# Reading an antibody interface with a DUF2384 protein

The starting design is an antibody Fv, modelled against a DUF2384 domain-containing protein from Gammaproteobacteria.

Starting design: VH: EVQLVESGGGLVQPGGSLRLSCAASGFILSYRAMNWVRQAPGKGLEWVGEIRSKGVGGTTHYAESVKGRFTISRDDSKNSLYLQMNSLKTEDTAVYYCARLELGPGSSIPKPIGFDPWGQGTTVTVSS VL: DIVMTQTPLSLSVTPGQPASISCKSSQSLLYSEGITLLNWVLQKPGQSPQRLIYEVSNRDSGVPDRFSGSGSGTDFTLKISRVEAEDVGVYYCMQTLLGFTFGQGTKLEIK

Target: MNIGTVYKPKAPVRMSVSLLATLSLPTQPVDAHMRILAGFSSDIVARLSSEIKIDEMTICQWVGISRATYHRKIKDDKKVFSVEHSGKFYMFVKVLDTAIQLFNGDVSAVIQWLQSPARALGGERPLQMLSTPTGVEAVIDLIGQIEHGVIS

Numbering is sequential along each chain, and antibody residues are marked VH or VL. All structures and outcomes here are computed predictions, untested by experiment.

The Fv gathers around the end of a target helix. VH S53 hydrogen-bonds to target E147 and VH E50 to target H148, while CDR-L3 makes backbone hydrogen bonds with target G149 just beyond. CDR-H3 rests on a hydrophobic patch formed by target L102, F103, W113 and I146. Each design is built on, and compared with, the best so far: the current lead.

## CDR-H2 and the periphery

Q: VH K54 only grazes target Q28. What does VH K54L do?

A: The score is about the same, so lysine stays. Leucine makes no steady contact, suggesting that neither side chain contributes much.

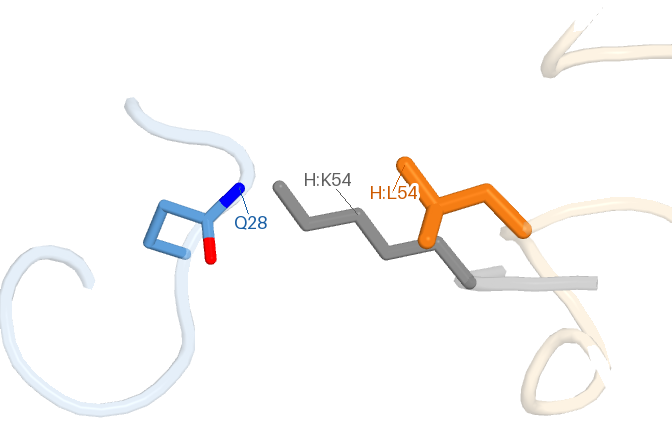
VH K54L near target Q28, with the old side chain gray, the new one orange and the target blue. These views use one predicted model apiece and draw its polar contacts as dashes; only those that persist from model to model count as bonds in the text.

Q: VH R52 hydrogen-bonds to the backbone of target G144 and lies against G144 and H148. How does VH R52L fare?

A: It is expected to enhance affinity greatly and becomes the current lead. Leucine gives up the hydrogen bond but covers target G144, E147 and H148, and VH P112 gains contact with target I151. Glycine leaves the helix surface exposed, and a compact nonpolar side chain probably fits there better than a long, charged one.

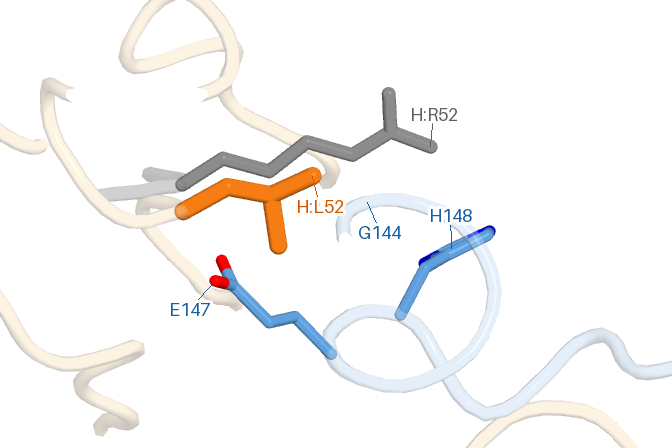
VH R52L with target G144, E147 and H148.

Q: VL N58, in CDR-L2, has no steady target contact. What follows from VL N58K?

A: It is expected to hurt and is dropped. Lysine finds no partner either. VH P112 loses its contact with target I151, but nothing local explains the result.

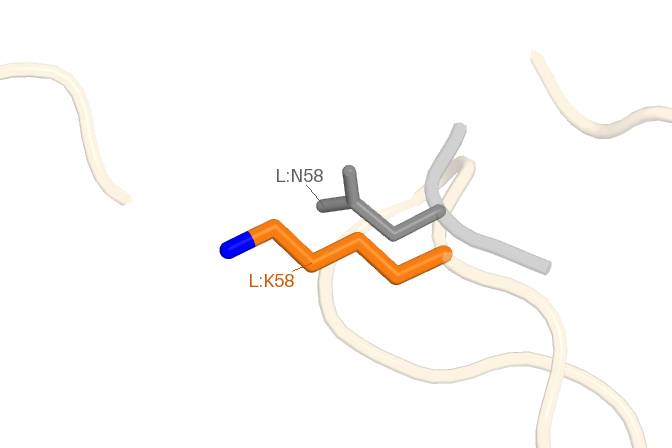
VL N58K, with no target residue close enough to draw.

## The heavy-chain loops across the site

Q: VH P105, in CDR-H3, makes no lasting contact with the target. What happens with VH P105Y?

A: This substitution is expected to help and is carried forward. Tyrosine lies against target F103, D106 and A109 and hydrogen-bonds to D106, while VH S108 gains a hydrogen bond to target Q112. The ring seems to reach unused surface, with its hydroxyl suited to the aspartate.

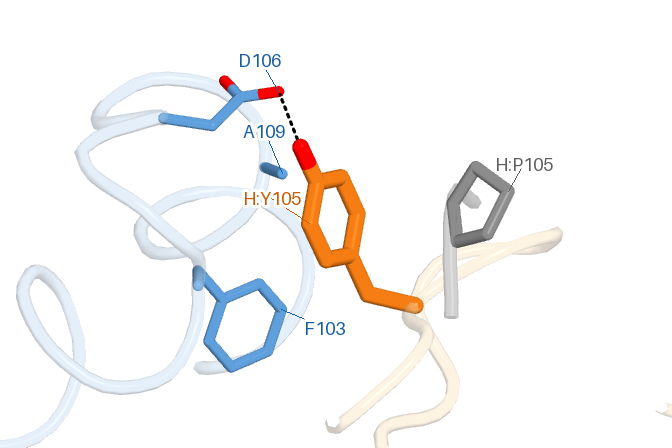
VH P105Y with target F103, D106 and A109, the old binder overlaid on the new pose.

Q: VH L52 covers target G144, E147 and H148. How does VH L52P compare?

A: It is inferior by the score, so leucine remains. Proline only brushes target E147, and the pose shifts. VH V56 gains contact with E147, but VH H61 loses its hydrogen bond to target H148 and VH I28 leaves target M15. Proline is probably too short to cover the helix and may distort the loop.

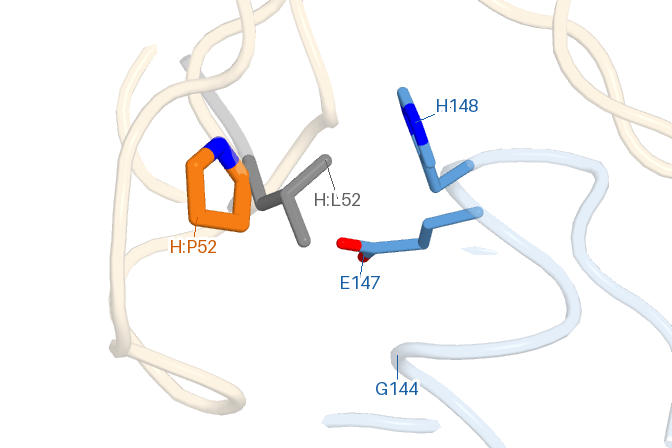
VH L52P with target G144, E147 and H148.

Q: VH Y31 rests on target S18 and Q101, and VL S61 grazes target K8. What do VH Y31P and VL S61V do together?

A: They are expected to reduce affinity, and neither is kept. Proline retains target Q101 but loses S18, while valine still only grazes K8. Losing the aromatic ring is a plausible cause, though neither substitution is tested alone.

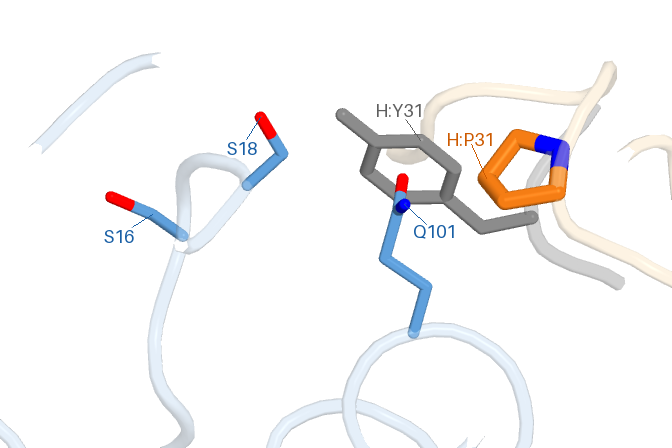
VH Y31P with target S16, S18 and Q101.

## CDR-H3 and the hydrophobic patch

Q: VH L103 sits against target L102 and I146. What is the effect of VH L103F?

A: The design is superior by the score and becomes the current lead. Phenylalanine keeps both contacts and adds target E147. As the pose shifts, VH P110 gains target L102 and VH I28 loses target M15. The ring may cover the patch more fully.

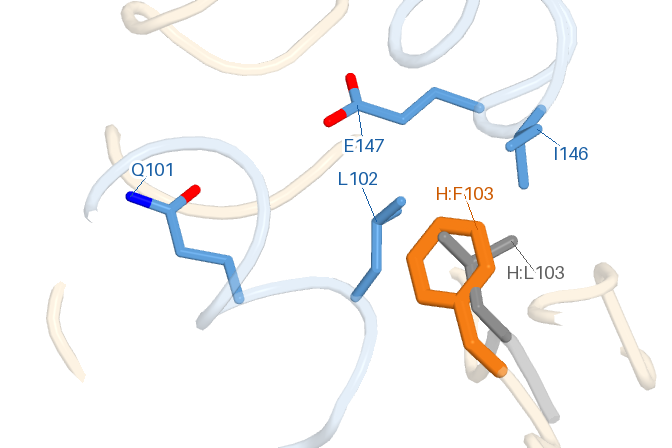
VH L103F with target Q101, L102, I146 and E147.

Q: VH F103 touches target L102, I146 and E147. What about VH F103W?

A: It is expected to hurt badly, so phenylalanine stays. Tryptophan contacts target L102 and hydrogen-bonds to its backbone, but loses I146 and E147. VH Y31 also loses target S18. The double ring is probably too bulky to settle in the same place.

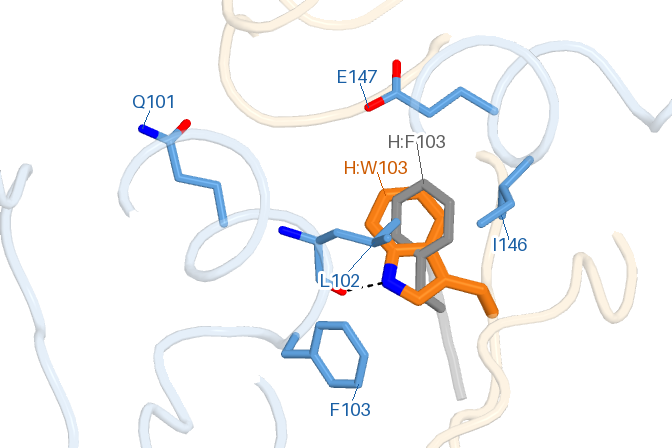
VH F103W with target Q101, L102, F103, I146 and E147.

Q: VH Y105 contacts target F103, D106 and A109, with a hydrogen bond to D106. How does VH Y105F fare?

A: Affinity is expected to fall, and tyrosine is retained. Phenylalanine lies against target L102 and F103, in a shifted pose that brings VL L42, K44 and L52 onto target Y7. Since only the hydroxyl is removed, its bond to target D106 likely helps position the ring.

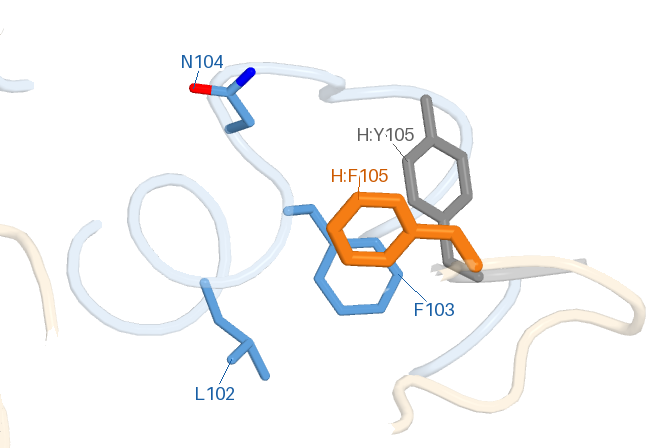
VH Y105F with target L102, F103 and N104, the old binder overlaid on the new pose.

Q: In the current lead, VH Y105 has those same partners, and VL G99 just brushes target H148. What comes of VH Y105I with VL G99W?

A: The pair is far inferior by the score and is dropped. Isoleucine scarcely reaches the tyrosine's three partners, while tryptophan rests on target H148 and makes a backbone hydrogen bond with G149. The pose shifts: VH R32 gains target Q101, VH S108 loses its bond to target Q112, and VL F100 leaves H148. Shorter reach in CDR-H3, crowding in CDR-L3, or both may be responsible.

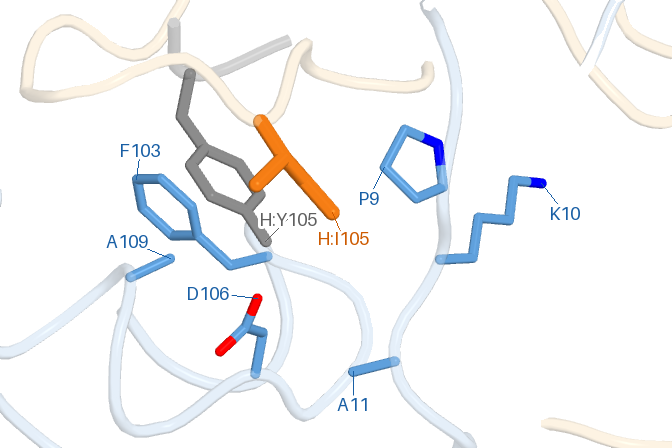
VH Y105I with target P9, K10, A11, F103, D106 and A109, the old binder overlaid on the new pose.

## CDR-H2 and CDR-L3

Q: VH G55 lightly touches target K94, T98 and I140. What does VH G55P do?

A: The score is essentially unchanged, and glycine stays. Proline settles on target T98 in a shifted pose, VH I28 meets target V17 and S18, and VH Y31 hydrogen-bonds to target D97. Why these additions bring no gain is unclear.

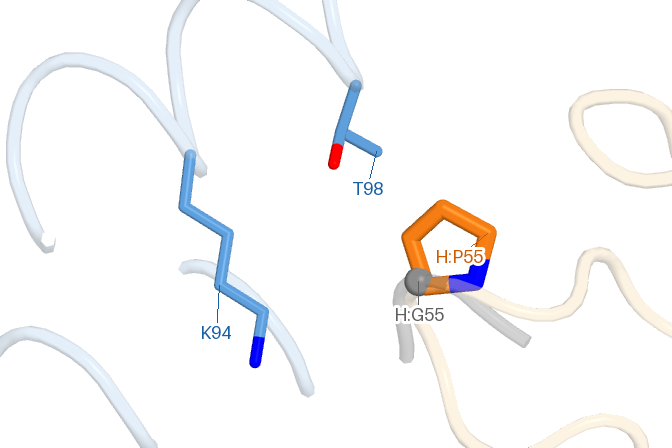
VH G55P with target K94 and T98.

Q: VL G99 grazes target H148, and VL F100 lies against it. How do VL G99R and VL F100Y fare together?

A: They are expected to reduce affinity sharply and are discarded. Arginine contacts and hydrogen-bonds to target H148, and its backbone bonds to G149. Tyrosine trades the H148 contact for a hydrogen bond to the backbone of target E147. Meanwhile VH Y105 loses target A109 and its bond to D106. The new polar contacts apparently cannot offset the losses, though neither substitution can be singled out.

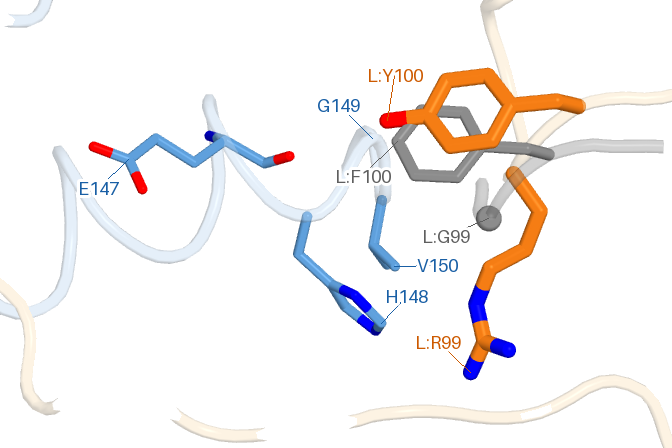
VL G99R and VL F100Y with target E147, H148, G149 and V150.

## Around the patch and the helix end

Q: In the current lead, VH E102 has no steady contact, and VH F103 touches target L102, I146 and E147. What happens with VH E102W and VH F103V?

A: The pair is expected to help, and both are carried forward. Tryptophan lies against target N104, while valine keeps L102 and makes a backbone hydrogen bond to N104. VH R32 also bonds to N104, though VH S108 sits less snugly against target Q112. The smaller valine may let the loop settle around N104, but the credit belongs to the pair.

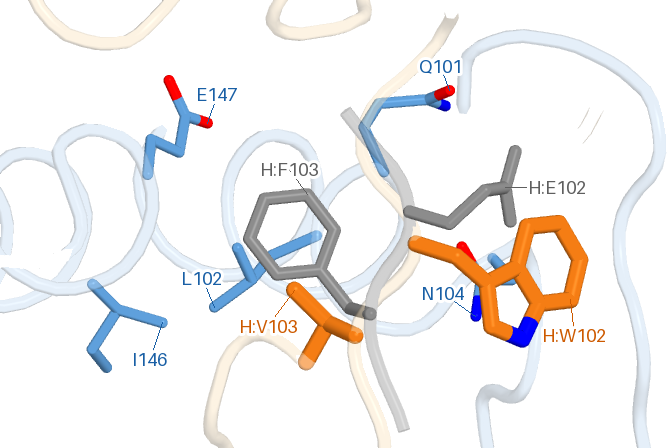
VH E102W and VH F103V with target Q101, L102, N104, I146 and E147.

Q: VH S108 hydrogen-bonds to target Q112, and VH K111 skims target I146. What do VH S108N and VH K111R change?

A: The design scores about level and is not adopted. Asparagine bonds to target S116 instead, and arginine only skims I146 and I151. One hydrogen bond seems to stand in for another.

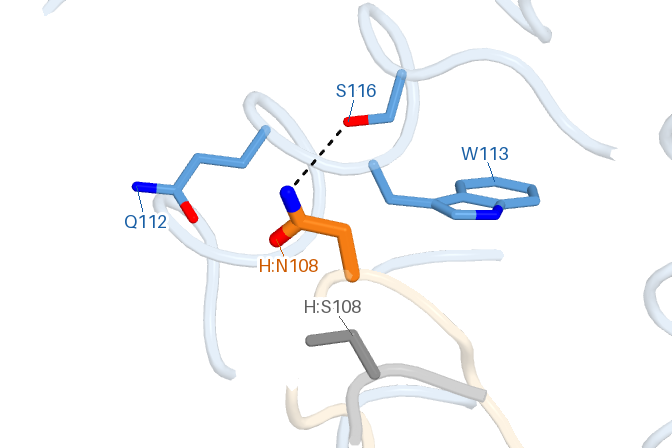
VH S108N with target Q112, W113 and S116.

Q: VH V56 rests on target I140, I143 and G144, and VL L97 brushes target G149, V150 and I151. What about VH V56T with VL L97H?

A: Little change is expected, so the current lead stands. Threonine keeps target I143 and G144, loses I140 and hydrogen-bonds to E147. Histidine makes the same faint contacts as leucine, and VH H61 loses its bond to target H148. Gains and losses may cancel.

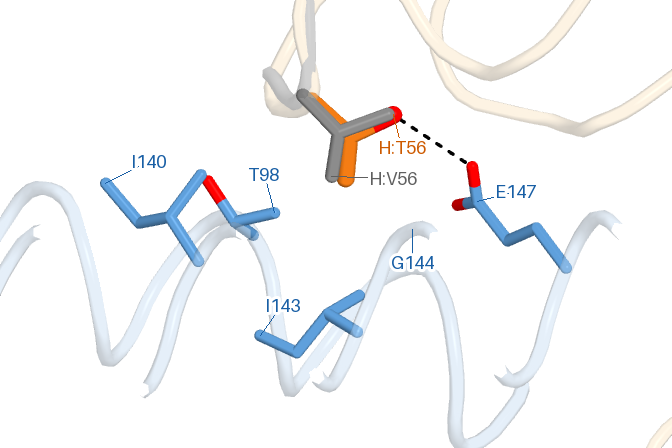
VH V56T with target T98, I140, I143, G144 and E147.

## The whole interface

The best design carries VH R52L, E102W, L103V and P105Y, with VL unchanged. It is far superior to the start by the score, and its interface is predicted with confidence.

Final design: VH: EVQLVESGGGLVQPGGSLRLSCAASGFILSYRAMNWVRQAPGKGLEWVGEILSKGVGGTTHYAESVKGRFTISRDDSKNSLYLQMNSLKTEDTAVYYCARLWVGYGSSIPKPIGFDPWGQGTTVTVSS VL: DIVMTQTPLSLSVTPGQPASISCKSSQSLLYSEGITLLNWVLQKPGQSPQRLIYEVSNRDSGVPDRFSGSGSGTDFTLKISRVEAEDVGVYYCMQTLLGFTFGQGTKLEIK

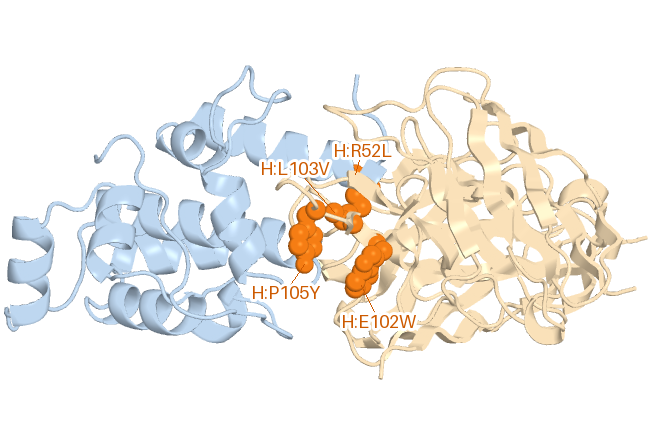
The final complex, with the target pale blue, the binder pale orange and side chains that differ from the start as orange spheres.

At the helix end, the predictions favor nonpolar leucine at VH 52, alongside hydrogen bonds from VH S53 to target E147 and from VH E50 and H61 to target H148. They also favor keeping VL G99 and F100 beside target H148 and G149.

In CDR-H3, they favor tyrosine at VH 105, offering a ring to target F103 and a hydroxyl to D106, while VH P110 covers the hydrophobic patch. VH 103 suits a nonpolar side chain of limited size: phenylalanine or, better, valine paired with VH W102 against target N104.

They disfavor arginine or proline at VH 52, tryptophan at VH 103 and loss of the VH Y105 hydroxyl. Bulky residues at VL 99 and proline at VH 31 also look risky, though these appear only in paired substitutions.